The target was the ribonuclease P protein component from Phycisphaerales.

Target sequence: MKRYRFTSAQRLHGKTDFSAVYKQGKRWYGGPLVVVAVPNDLTFNRLGLSVSRKVGNAVKRHRIKRLLRESFRLSQCEHPIGYDIIIIVRPHDLLAQVEYQTILLKSLSKLHAKWGQVNLDSVTESCPEG

Starting nanobody, numbered sequentially like the target: QVQLVESGGGSVQAGGSLRLSCAASGRTFSDFFMAWFRQAPGKERENVAVILWDGSSTYYAESVKGRFTISRDNAKNTVYLQMNSLKPEDTAVYYCAADENGNEYYDLAEIYQYWGQGTQVTVSS

The two are predicted to dock like this:
């Protein structure tokens, strides 16, 4: 996948995918986000979202889901590659997209280090920039 | 940190009733999704019932629906499982669990961060 789109292949689907990440993943507490990640055998990352009902009503939860998907999509070139990722959202005051993106990037860097996979080659080369 | 302690298990004849209690200590109980799971010998742990942090919604496994009732008392930091019309198939170790994050797929054991030690329920025919 060479596009900057958030495709179905980049999503965790159903209980089986979520269960595997929860069971085997390591966690990082990044303020309003708890990020769980486990290495996968793919050349790309996959994303699942869990937005607590304590965060707000359906409108607020859908808005946060959209902002997080956008943050993931727009920052793909900066992620360490080969992770299945769940973002768990805790109650908080709504942030701007760029703030969610900053938290996500820091969390993934910390999780990559926790997995002992400090990899100078983890910078994705699939992005179409020069 | 949260500690969960189950009580109220024991042996009962089929058709009988038991009430399990789970006392929580530590941080704010009213922030947690609470659940009961059970594990029969040789089987995987399975969800029995879930109750939202404020008691507003409950969910039950199909096998216990209509017979079991989950409830909570946030003033006493306690969750309960009223088990009526018990069957031998209900024999298991019952575990109390807590999830502070409000995850989707709340019937998955893997989402819960805090677990009690379990209490044995035995239903004889």
């Amino acid at each position: 996948m060479k596009r900057y789109r958030f495709t179905s292949a980049q999503r965790l689907h159903g209980k089986t995918d979520f269960s595997a990440v929860y069971k085997q993943g390591k966690r990082w507490y990044g303020g309003p986000l708890v990020v769980v990640a486990v290495p996968n055998d793919l050349t790309f990352n996959r994303l699942g979202l869990s937005v607590s009902r304590k965060v707000g009503n359906a409108v607020k939860r859908h808005r946060i889901k959209r902002l997080l998907r956008e943050s993931f999509r727009l920052s793909q070139c900066e992620h360490p590659i080969g992770y299945d990722i769940i973002i768990i959202v805790r109650p908080h005051d709504l942030l701007a997209q760029v703030e969610y993106q900053t938290i996500l990037l820091k969390s993934l860097s910390k999780l990559h280090a926790k997995w002992g996979q400090v990899n100078l080659d983890s910078v994705t080369e699939s992005c179409p920039e020069g | 940190q949260v500690q969960l302690v189950e009580s109220g298990g024991g042996s009962v004849q089929a058709g009988g009733s038991l009430r399990l209690s789970c006392a929580a200590s530590g941080r704010t109980f009213s922030d947690f999704f609470m659940a009961w799971f059970r594990q029969a010998p040789g089987k995987e742990r399975e969800n029995v019932a879930v109750i939202l942090w404020d008691g507003s919604s409950t969910y039950y496994a199909e096998s216990v629906k209509g017979r079991f009732t989950i409830s909570r008392d946030n003033a006493k930091n306690t969750v309960y499982l009223q088990m009526n019309s018990l069957k031998p198939e209900d024999t298991a170790v019952y575990y109390c669990a807590a999830d502070e994050n409000g995850n989707e797929y709340y019937d998955l054991a893997e989402i819960y961060q805090y677990w009690g030690q379990g209490t044995q329920v035995t239903v004889s025919s």

All structures and binding outcomes here were computed predictions, not measurements.

The first mutant, G102N in CDR3, was predicted to bind more loosely than the starting design. The glycine had only brushed target V51, S52 and R53, whereas the asparagine lay against target Y22 and hydrogen-bonded to it and to S50. Meanwhile, binder N101 lost its backbone hydrogen bond to target S52, and binder E104 and E110 lost their salt bridges to target K65 and K23. These losses apparently outweighed the local gain, and the starting sequence remained the working design.

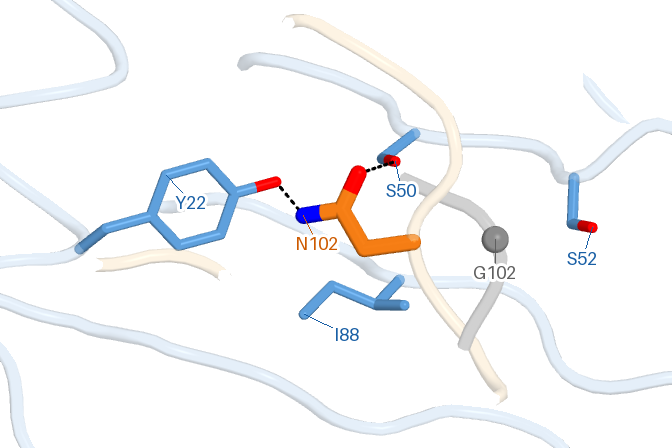
G102N near target Y22, S50, S52 and I88, with the old side chain in gray, the new one in orange and target residues in blue. The close-ups each come from a single predicted structure, whose polar contacts are dashed; only those that persist from model to model count as bonds in the text.

Carrying Y105Q in CDR3, the binder was expected to bind better than the working design. The tyrosine had rested on target G14, K15 and F18. Glutamine instead packed against F18 and Y22 and hydrogen-bonded to Y22, S50 and the backbone of L49. Its flexible amide, which can both donate and accept hydrogen bonds, seemed well suited to linking a target helix with a strand. Binder E104 also gained a hydrogen bond to the target V51 backbone, although binder E110 lost its salt bridge. Y105Q was carried forward.

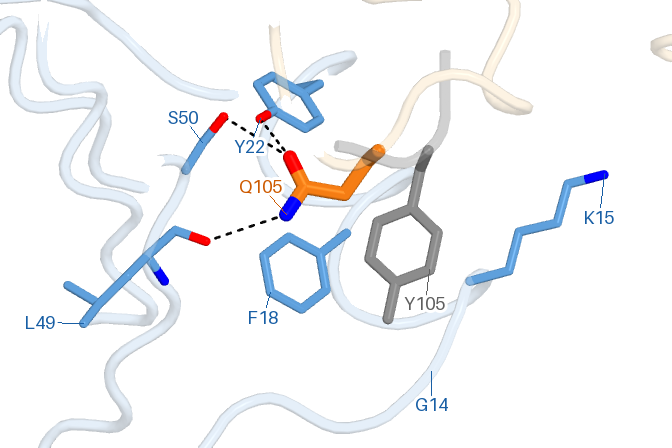
Y105Q with target G14, K15, F18, Y22, L49 and S50.

In silico, D107T in CDR3 lowered affinity. The aspartate had made only marginal contact with target K15 in the working design, and threonine formed a hydrogen bond to it, but binder N101 lost its backbone bond to target S52. Removing a negative charge near a lysine may have cost more than a neutral hydrogen bond could repay. The aspartate stayed.

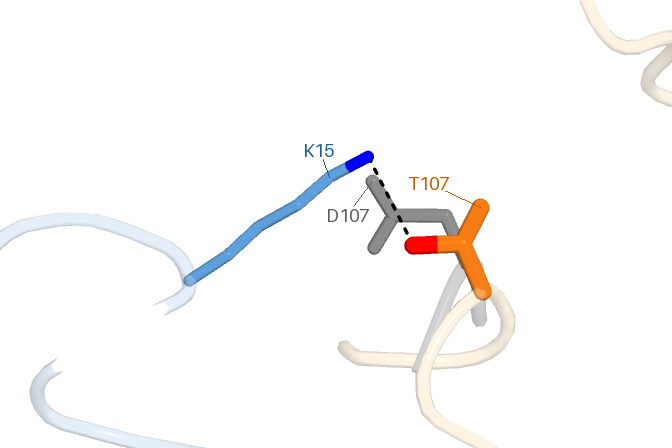
D107T beside target K15.

The D107L mutant was also predicted to bind worse. Leucine found no lasting contact, and the N101 backbone bond again disappeared, despite new packing by binder F33 on target S52 and binder E110 on target Y22. With both neutral replacements rejected, the likeliest reading was that an acid suited the neighborhood of target K15.

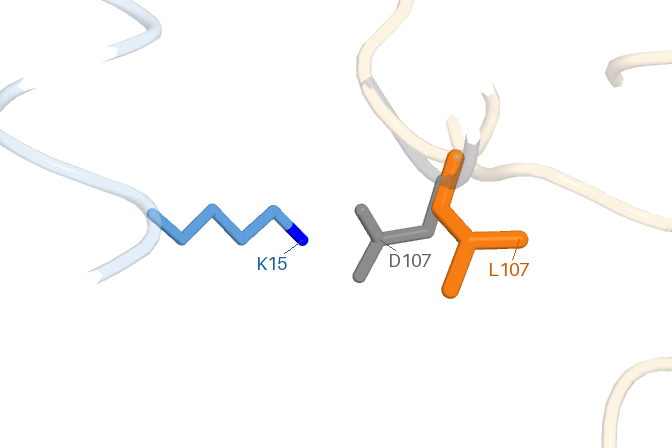
D107L beside target K15.

Predicted affinity improved with S57R in CDR2 and N103T in CDR3, made together. At position 57, a serine that had grazed target R53 became an arginine that packed against it. Like charges repel, though arginines can sometimes offset this by stacking their flat ends. At position 103, asparagine's hydrogen bond to target S50 gave way to threonine packing on target Y22. Binder F33, E104 and E110 also gained packing, while N101 and Q105 each lost a hydrogen bond. Neither substitution could be credited alone, and both entered the working design.

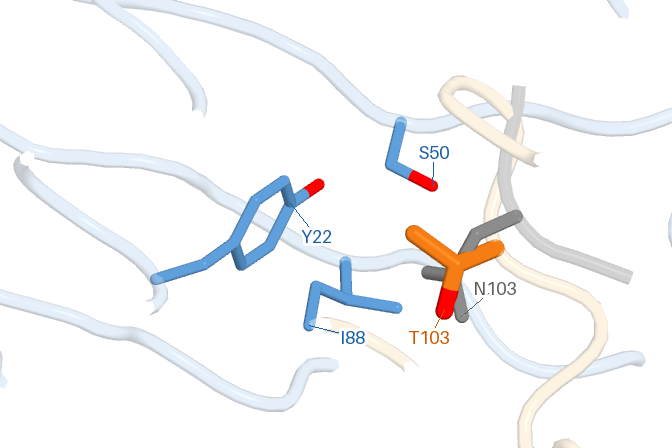
N103T with target Y22, S50 and I88.

The sequence containing N101F, G102N and Q113G, all in CDR3, bound more loosely in the prediction. Binder N101 had been at the fringe of target R27 and I88; F101 packed against K54, R90 and P91 and made a backbone hydrogen bond to S52. Position 102 gave up its own bond to S52 and settled against target I88, while position 113 had no stable contact before or after. Binder F33 and T103 lost their packing, suggesting an unfavorable rearrangement that could not be pinned on one substitution. None was kept.

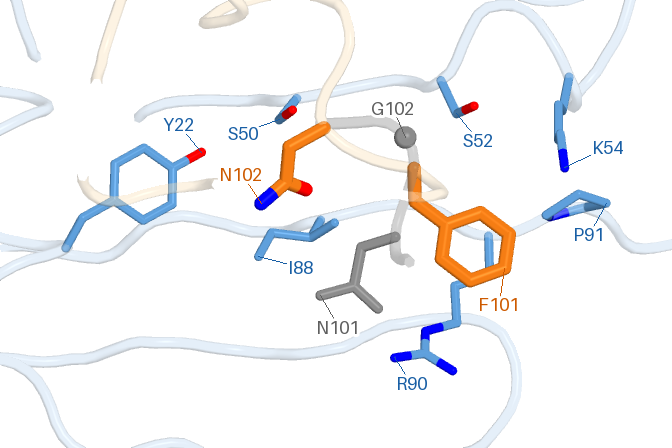
N101F and G102N with target Y22, S50, S52, K54, I88, R90 and P91.

With F33N in CDR1 and G102N, the binder was expected to bind much like the working design. Replacing the phenylalanine removed its packing on target S52 and K54, while N102 preserved the glycine's backbone bond to S52. Binder D31 gained a salt bridge to target K54, and binder E104 stopped packing on S52. Gains and losses appeared to cancel, and the working design stood.

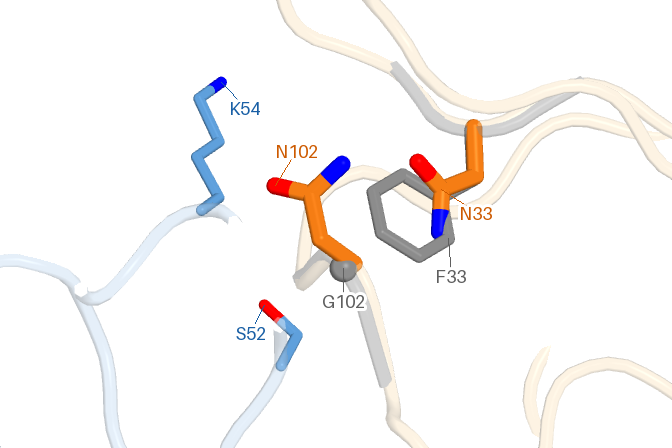
G102N and F33N near target S52 and K54.

In silico, combining D31K in CDR1, W53Y in CDR2 and G102H sharply lowered affinity. No reliable bound structure emerged, so only the old contacts could be read. Binder D31 and G102 had made backbone hydrogen bonds to target K54 and S52, respectively, and binder W53 had covered target R53 and K54. A lysine facing this basic patch, a smaller aromatic ring or a bulky replacement for glycine could each have hurt. The mutant was discarded.

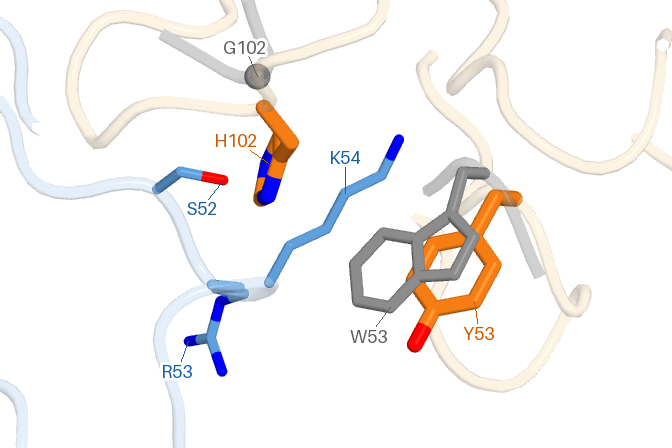
G102H and W53Y near target S52, R53 and K54.

The mutant with R57I and I111L, the latter in CDR3, was predicted to bind far worse. Binder R57 had lain against target R53, and binder I111 against target Y22. The new residues could not be placed with confidence, so contacts did not explain the drop. Leucine branches differently from isoleucine and might have fitted the tyrosine ring poorly, but R57I could equally have been responsible. Neither was retained.

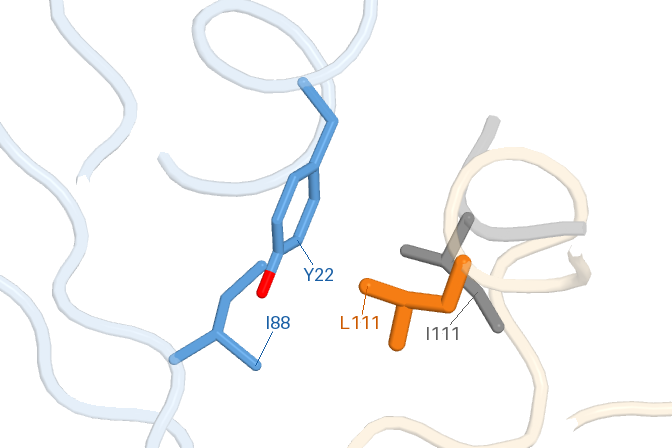
I111L near target Y22 and I88.

Predicted affinity rose for the combination of F33N, N101F and G102N. Where N101 had scarcely reached the target, F101 packed on Y29 and V34, an aromatic and aliphatic patch on the target's strands. N102 kept the backbone bond to target S52 and added packing on K54. N33 lost the phenylalanine's contacts, and binder D31 again gained its salt bridge. Because F33N with G102N had been neutral, the improvement could be traced to adding N101F in this background, plausibly through burial of its ring. In the earlier mutant with Q113G, that ring had sat elsewhere, so context mattered. All three substitutions were carried forward.

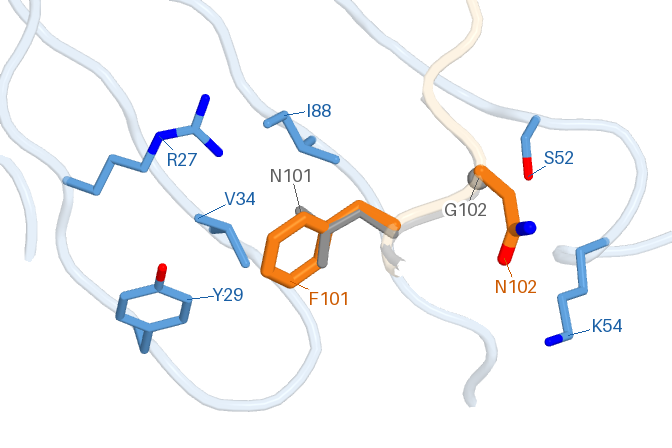
N101F and G102N with target R27, Y29, V34, S52, K54 and I88.

The sequence containing R57S and T103N, which restored both starting residues, bound with essentially unchanged tightness in the prediction. S57 hydrogen-bonded to target R53 in place of the arginine's packing and nearby like charge. N103 kept the threonine's contact with target Y22, added packing on I88, and hydrogen-bonded to Y22 and S50. Binder N102 lost its contact with target K54. The extra hydrogen bonds brought no net benefit, and the earlier advantage of R57 with T103 seemed to depend on the surrounding sequence. The working design was unchanged.

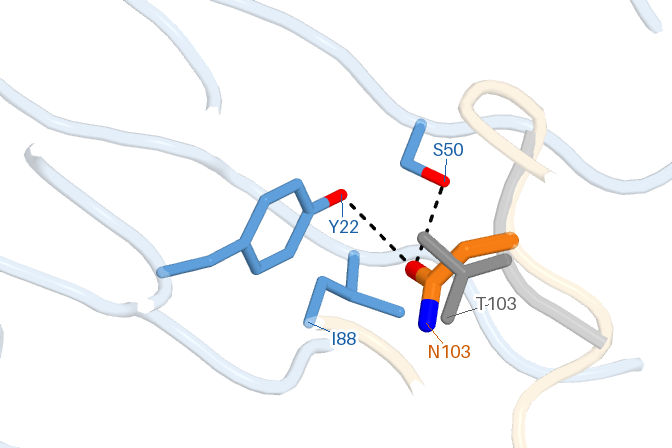
T103N with target Y22, S50 and I88.

Carrying R57S, Q105P and I111F, the binder was expected to bind far worse than the working design. No trustworthy arrangement of the complex was found. Serine at 57 had just been tolerated alongside T103N, which cast more suspicion on the CDR3 substitutions. Proline could not reproduce glutamine's side-chain hydrogen bonds to target Y22 and L49, and phenylalanine may have been too bulky for the isoleucine's place against Y22. The mutant was dropped.

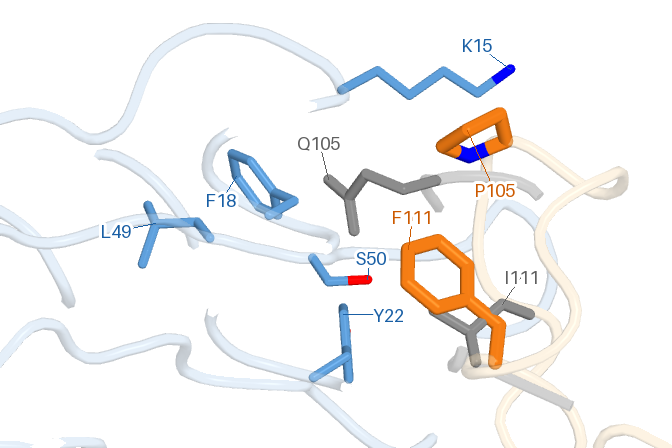
Q105P and I111F near target K15, F18, Y22, L49 and S50.

In silico, D31E, W53Q and E104A together greatly reduced affinity. Binder E31 kept the backbone bond to target K54 but lost the salt bridge. Binder Q53 still touched K54 but, unlike tryptophan, left target R53 alone. In CDR3, A104 retained the backbone bond to target S50 while losing glutamate's salt bridge to K65 and hydrogen bond to the V51 backbone. Weaker engagement of the target's basic residues was a plausible shared cause, and none of the three was kept.

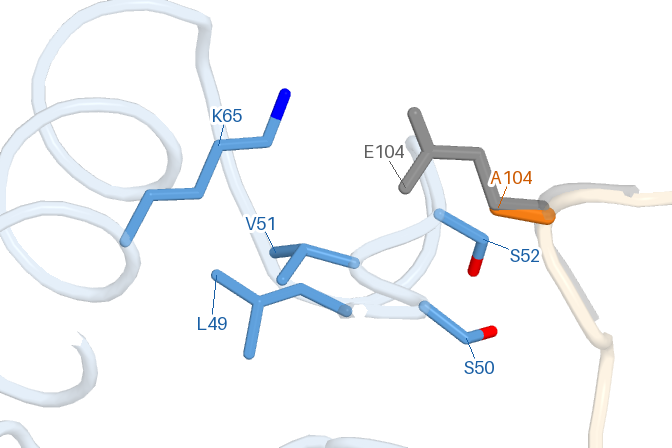
E104A with target L49, S50, V51, S52 and K65.

The Q105A mutant was predicted to bind much worse. Alanine still touched target Y22, but lost glutamine's packing on F18 and its hydrogen bonds to Y22 and the L49 backbone. Neighboring binder E104 also lost its hold on target V51 and K65. This single substitution suggested that glutamine both anchored the loop and positioned its neighbor. Tyrosine's earlier showing indicated that bulk alone was not enough, and Q105 stayed.

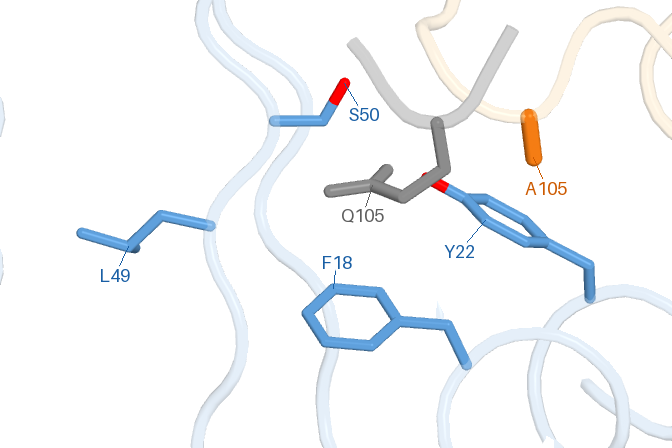
Q105A with target F18, Y22, L49 and S50.

Predicted affinity fell steeply with Y59E in CDR2 and E104A. Binder Y59 had only skimmed target R53, and its replacement made no persistent contact. A104 again held on to target S50 but lost the bonds to V51 and K65. E104A was never tested alone, but its presence in two heavily weakened mutants pointed to the glutamate side chain as important. The pair was rejected.

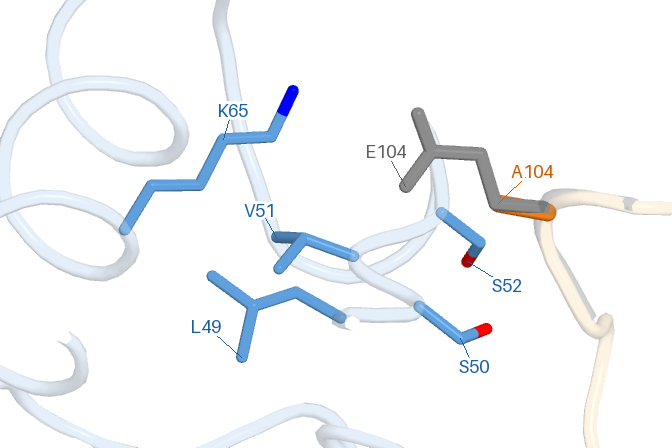
E104A beside target L49, S50, V51, S52 and K65.

The best design overall carried F33N, S57R, N101F, G102N, N103T and Y105Q. It was predicted to bind far better than the starting nanobody, with moderate confidence in the modelled interface.

Final sequence: QVQLVESGGGSVQAGGSLRLSCAASGRTFSDFNMAWFRQAPGKERENVAVILWDGSRTYYAESVKGRFTISRDNAKNTVYLQMNSLKPEDTAVYYCAADEFNTEQYDLAEIYQYWGQGTQVTVSS

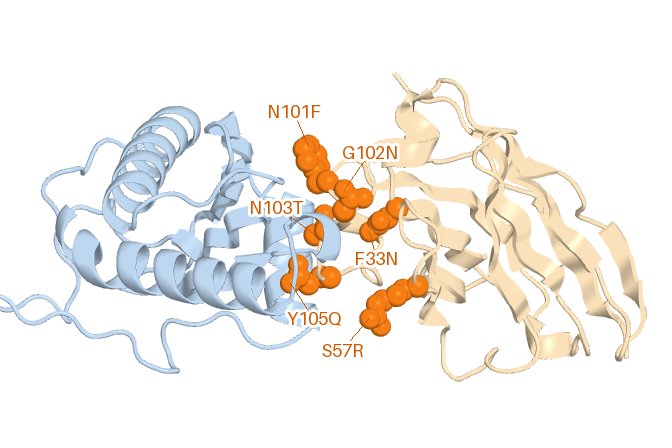
The final complex, with the target in pale blue, the binder in pale orange and side chains that differ from the start as orange spheres.

The predictions favored a binder whose CDR3 carried most of the interface. The clearest preference was for glutamine at 105, packing on target F18 and Y22 while hydrogen-bonding to Y22 and the L49 backbone. Phenylalanine at 101 helped when it reached target Y29 and V34, in the company of N33 and N102. Acidic residues suited the target's lysines: E104 at K65, D107 at K15 and, less certainly, D31 at K54. Backbone bonds from binder 102 and 104 held target S52 and S50. Binder W53 covered target R53 and K54, and L108, E110 and I111 lined the target helix around Y22, though none was varied alone. Positions 57 and 103 accepted either arginine with threonine or serine with asparagine. The predictions argued against neutralizing 104 or 107, shrinking 105, and adding local hydrogen bonds at the expense of established contacts elsewhere, and they advised caution in replacing W53 or I111.